Designing a minibinder against DMC1

Our target is the meiotic recombination protein DMC1 from Leotiomycetes.

Target sequence: MSAPLPGGFLPSPLPSPTPSTPSISSPHTHTSLPHPRPRPLRPGSGREETTRRWVENALLKVSRRYVKKFQPVEMRGDGGGAEARGYERMGDVCRDLGEVVDVLWRSGTPSLQIPYLFNIALAVSTYLPAFPAAPGATFELLGKMDHALASLLGGKDMASGEALPGLEEEGSGMSRTDMVRCKSIVEQTRVVVVEVMGREGEVEDEGSMATVTEDDGTDGGDMQMGWDEEEPELHNMDVAKVYENTIVRLDEALNRGTAYDVGASS

Starting binder sequence: SIDEVLEIAKTLEQAALSLPATEADQKIFMKKLDLFSKYLDMFSSMTLGFTKDNMLELLDMSDSISDDDAIEEVERRARQ

The structures and binding changes we discuss all come from computer predictions, not measurements.

We begin by swapping I to K at position 2 of the binder, and predicted binding stays about the same. I2, in the first helix, rests against the target's R53. The lysine lies against the target's E56 instead, close to the like charge of R52. The binder shifts, and its D3 and K10 lose salt bridges, apparently at little net cost. We keep the starting design as the parent, meaning the best design so far.

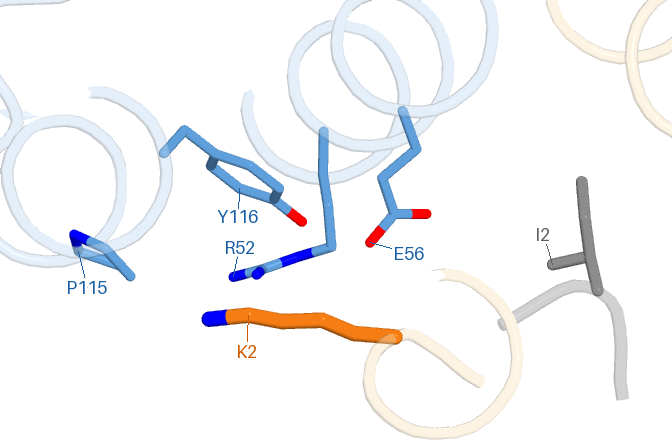
I to K at position 2 near target R52 and E56, with the old side chain gray, the new one orange and target residues blue. Each close-up shows one of several predicted models, with close polar atoms joined by dashes; the text counts only contacts that most of the models share.

Now take I to V at position 2, E to D at 13 and L to F at 33. Together they leave predicted binding essentially unchanged. The valine loses touch with the target's R53. The aspartate hydrogen bonds to the target's S63, which the glutamate leaned on, and meets V67. In the second helix, phenylalanine covers the same target residues as leucine, R64 and V67. Small gains and losses may cancel, and the parent stays.

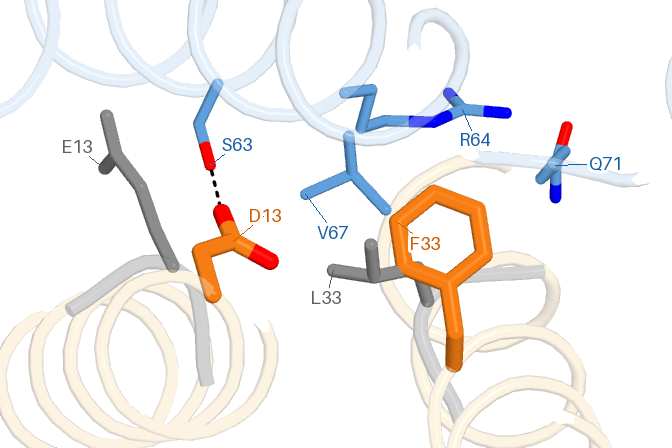
E to D at 13 and L to F at 33, with target S63, R64 and V67.

The next mutant combines D to L at position 3, L to H at 6 and L to I at 58, with no appreciable predicted effect. Position 3 gives up salt bridges to the target's R52 and R53. Position 6, once against the target's R53 and E56, only grazes E56. In the third helix, I58 leaves the target's T50 but adds a backbone hydrogen bond to R47. The binder shifts, suggesting that its first helix has no strict grip here. We keep the parent.

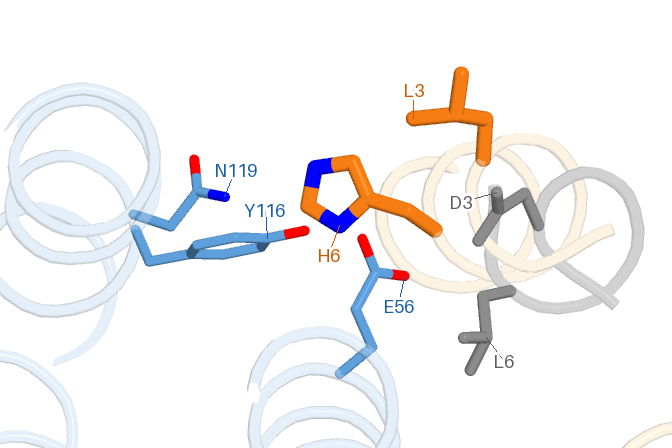
D to L at 3 and L to H at 6, with target E56, Y116 and N119.

Swapping L to I at position 56 is also predicted to be neutral. Both side chains reach from the third helix to the target's V103 and R106, as we might expect of similarly sized hydrophobic residues. The swap is not kept.

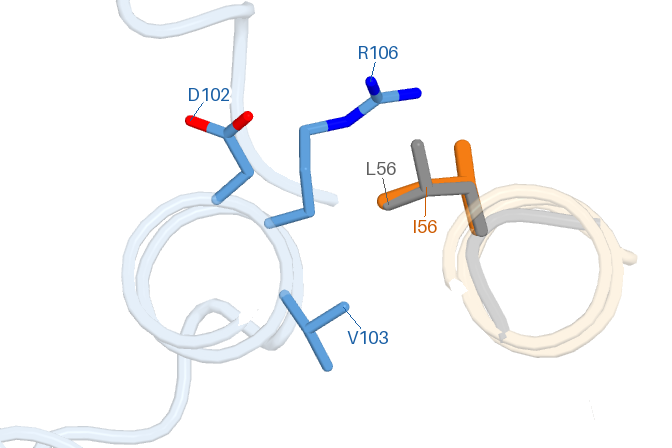
L to I at 56, with target D102, V103 and R106.

With L to W at position 48, predicted binding holds steady. This loop residue still lies against the target's R53 and N57, though its backbone hydrogen bond to N57 disappears. There seems to be room for a large ring but no reward for it, so the parent stands.

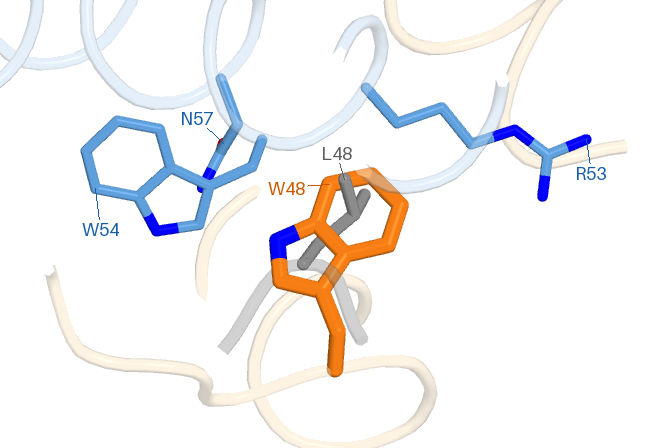
L to W at 48, with target R53, W54 and N57.

Pairing I to L at position 2 with L to K at 59 is predicted to impair binding severely. The mutant cannot be placed reliably, so we have only the old contacts to read. I2 meets the target's R53, while L59 nestles among L41, R106 and S107, its backbone bonded to R37. Position 2 has tolerated other swaps, so I suspect the lysine, which would bring positive charge beside arginines, but the pair is not separated. We drop both.

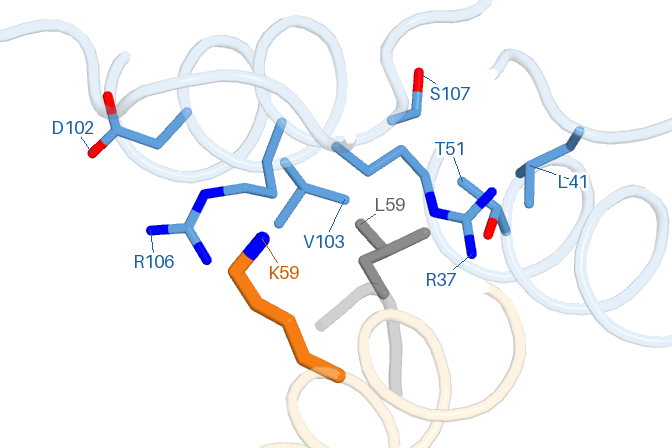
L to K at 59, with target R37, L41, R106 and S107.

Changing L to M at position 33 makes little difference to predicted binding. The flexible methionine keeps leucine's contact with the target's R64 and lets go of V67. This position seems tolerant of different hydrophobic shapes, and we stay with the parent.

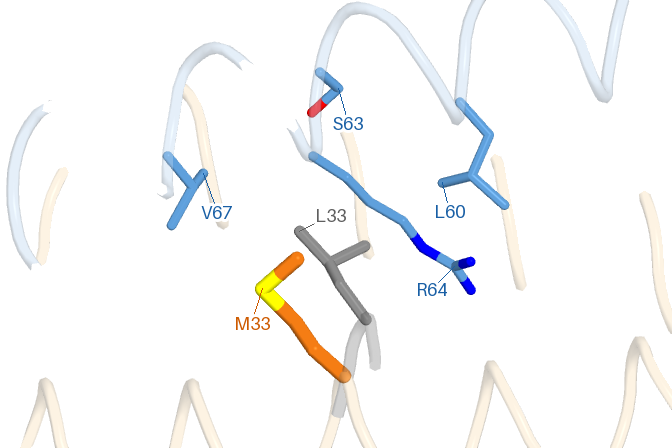
L to M at 33, with target R64 and V67.

Next come L to E at position 35 and S to D at 37, both in the second helix. This mutant is predicted to improve binding. Position 35 has no lasting target contact before or after. S37 hydrogen bonds to the target's R64, whereas D37 forms salt bridges with R64 and K68. A negative charge facing this basic patch is a plausible explanation, although the swaps come together and the binder also shifts, bringing its V5 and L6 onto the target's L60. This becomes the parent.

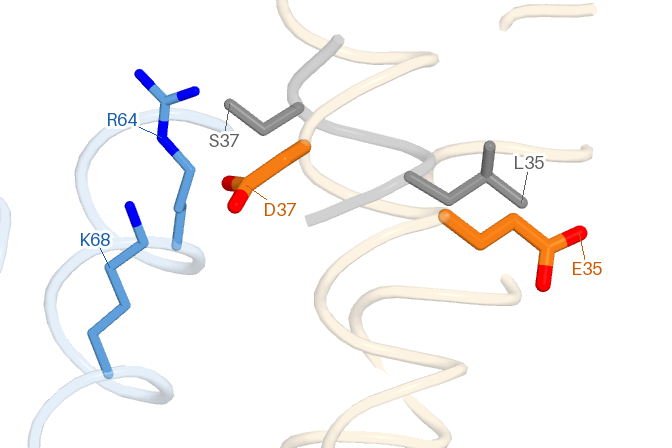
L to E at 35 and S to D at 37, with target R64 and K68.

On that parent, E to Y at position 13, P to I at 20 and K to F at 31 are together predicted to improve binding. E13 has been hydrogen bonding to the target's S63 and Y127; the tyrosine instead spreads over L60, R64 and V67. Positions 20 and 31 previously make no regular contact, but now I20 meets the target's V67 and F70, and F31 meets M75. Covering these largely hydrophobic residues probably helps, though we cannot divide the credit. All three swaps go forward.

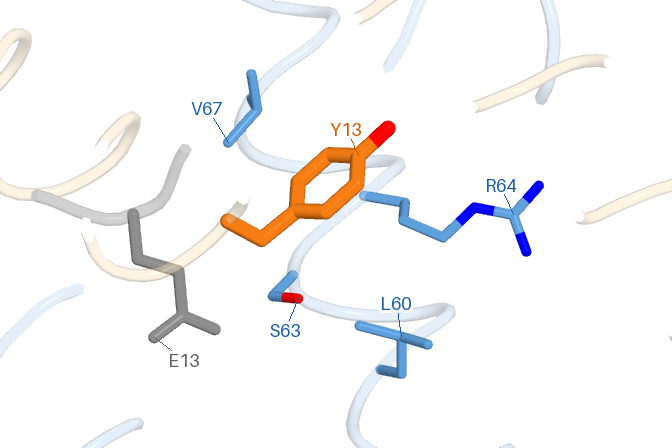
E to Y at 13, with target L60, S63, R64 and V67.

Now we try L to F at both positions 6 and 59, which is predicted to impair binding. Position 6 moves from the target's R53 and N57 to E56, N57 and L60. F59 keeps the backbone bond to the target's R37 and contact with R106 and S107, but trades L41 for R37, T51 and V103. The ring may fit less well than leucine, though the contacts do not clearly explain the loss or say which swap causes it. The parent stays.

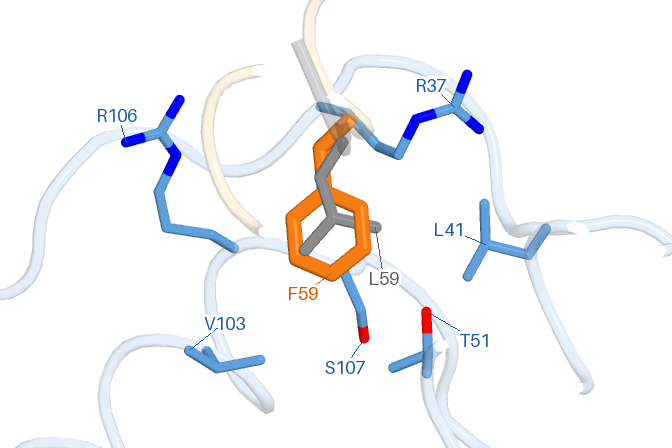
L to F at 59, with target L41, T51, V103 and R106.

Swapping F to Y at position 43 is predicted to improve binding. F43, in the second helix, has no consistent target contact. Tyrosine hydrogen bonds to the backbone of the target's R53 and lies against R53, E56 and N57. Only a hydroxyl has been added, so we can reasonably infer that it anchors the ring on this polar surface. This mutant is our new parent.

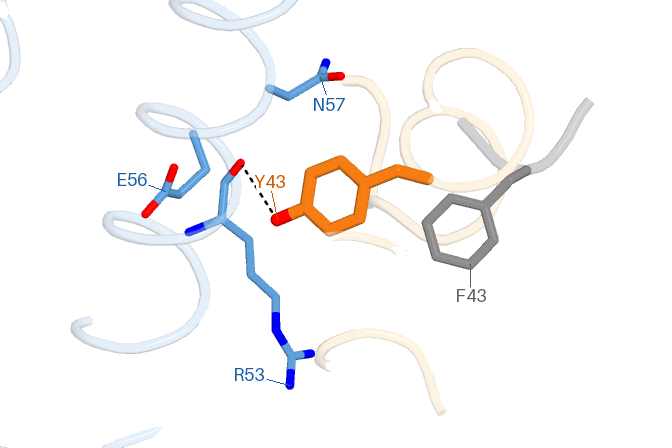
F to Y at 43, with target R53, E56 and N57.

Consider Y to S at position 13, Q to Y at 26 and S to Q at 62. The combination is predicted to impair binding sharply. Y13 covers the target's S63 and V67, while the small serine ends up by Y66 and F70. Position 26 keeps the target's P72 and adds M75, and loop position 62 retains its backbone bond to R47. Losing the ring at 13 may unsettle the first helix, where K10 also loses its salt bridge, but no swap is tested alone. We discard them.

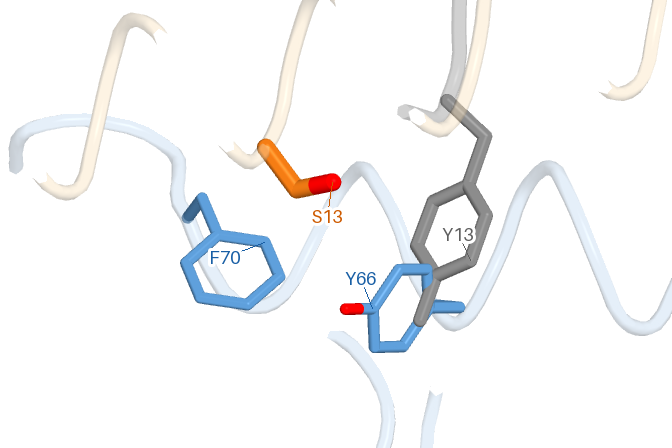
Y to S at 13, with target Y66 and F70.

With K to E at position 10, F to P at 50 and L to I at 58, the mutant is predicted to impair binding greatly. K10 pairs with the target's E56 and touches L60; glutamate loses the pairing, could repel E56 and only brushes L60. Positions 50 and 58 both leave the target's T50, although P50 keeps the backbone bond to W54 and I58 gains one to R47. Since I58 appeared in a neutral mutant, the charge reversal and the rigid loop proline are likelier suspects. The parent remains.

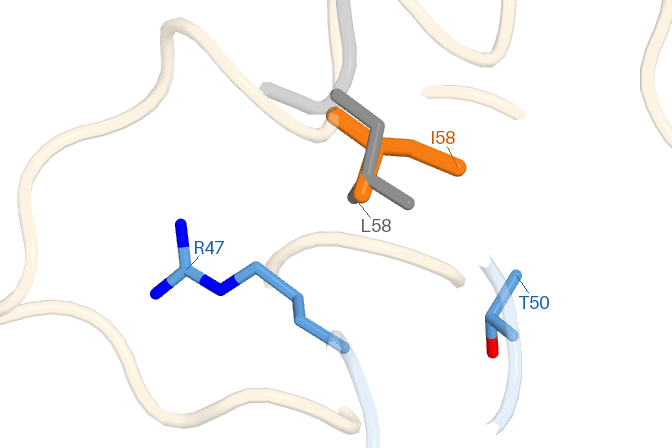
L to I at 58, with target R47 and T50.

Changing K to Q at position 10 leaves predicted binding about level. Glutamine replaces the salt bridge to the target's E56 with a hydrogen bond and still touches L60. A neutral donor apparently serves as well as a positive charge. We retain the lysine.

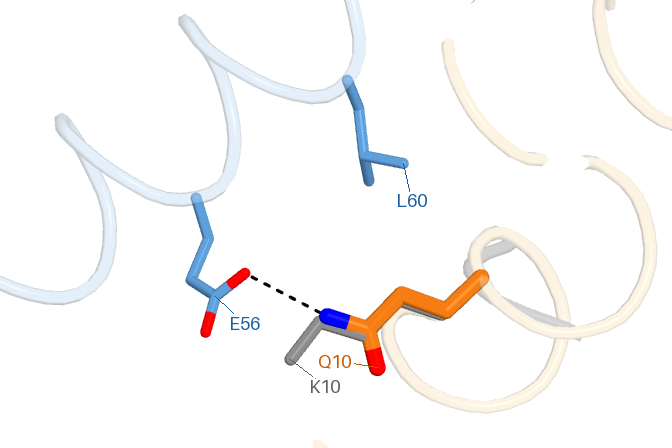
K to Q at 10, with target E56 and L60.

Combining L to P at position 48 with D to S at 63 is predicted to impair binding drastically. In the parent, L48 only skims the target's T50, and D63 forms a salt bridge with R37. No trustworthy placement emerges for the mutant. Proline could distort its loop, and serine removes a charge partner, but we cannot tell which matters. Neither is kept.

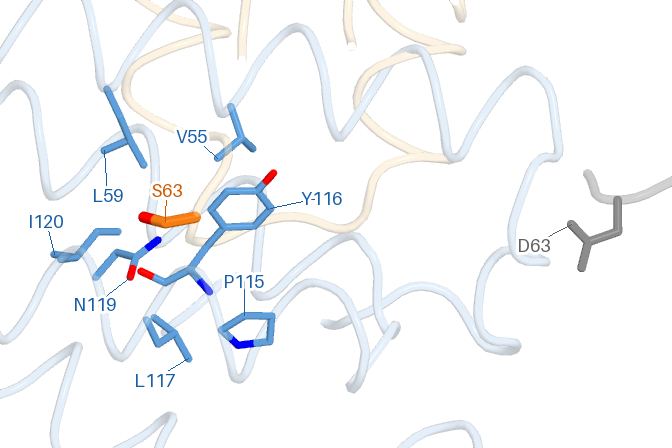
D to S at 63, with target residues including V55, L59, P115 and Y116.

The best design overall is therefore the parent that gained Y43. It also carries Y13, I20, F31, E35 and D37, and is predicted to bind far better than the start, with a confidently modelled interface.

Final binder sequence: SIDEVLEIAKTLYQAALSLIATEADQKIFMFKLDEFDKYLDMYSSMTLGFTKDNMLELLDMSDSISDDDAIEEVERRARQ

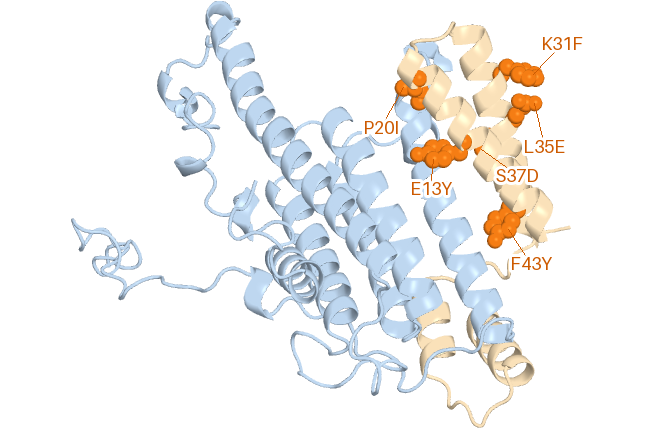
The final complex, with the target pale blue, the binder pale orange and side chains that differ from the start as orange spheres.

So what does this target want? The predictions favor hydrophobic and aromatic cover along its helix from L60 to F70, supplied by the binder's Y13, I20, F29, F36 and L40. They favor acidic residues at binder positions 37 and 41 facing the target's R64, a hydrogen bond donor at 10 facing E56, and tyrosine at 43 reaching the backbone of R53, the one gain traced to a single swap.

Further along the binder, the modelled interface rests on hydrophobic F50, M55, L56, L58 and L59, with acidic D60, D63 and D67 meeting the target's R106, R37 and R47. Binder positions 2 and 33 appear forgiving. The predictions argue against lysine or phenylalanine at 59, serine at 13 or 63, glutamate at 10 and proline at 48 or 50, though each of those warnings comes from a mutant carrying other swaps too.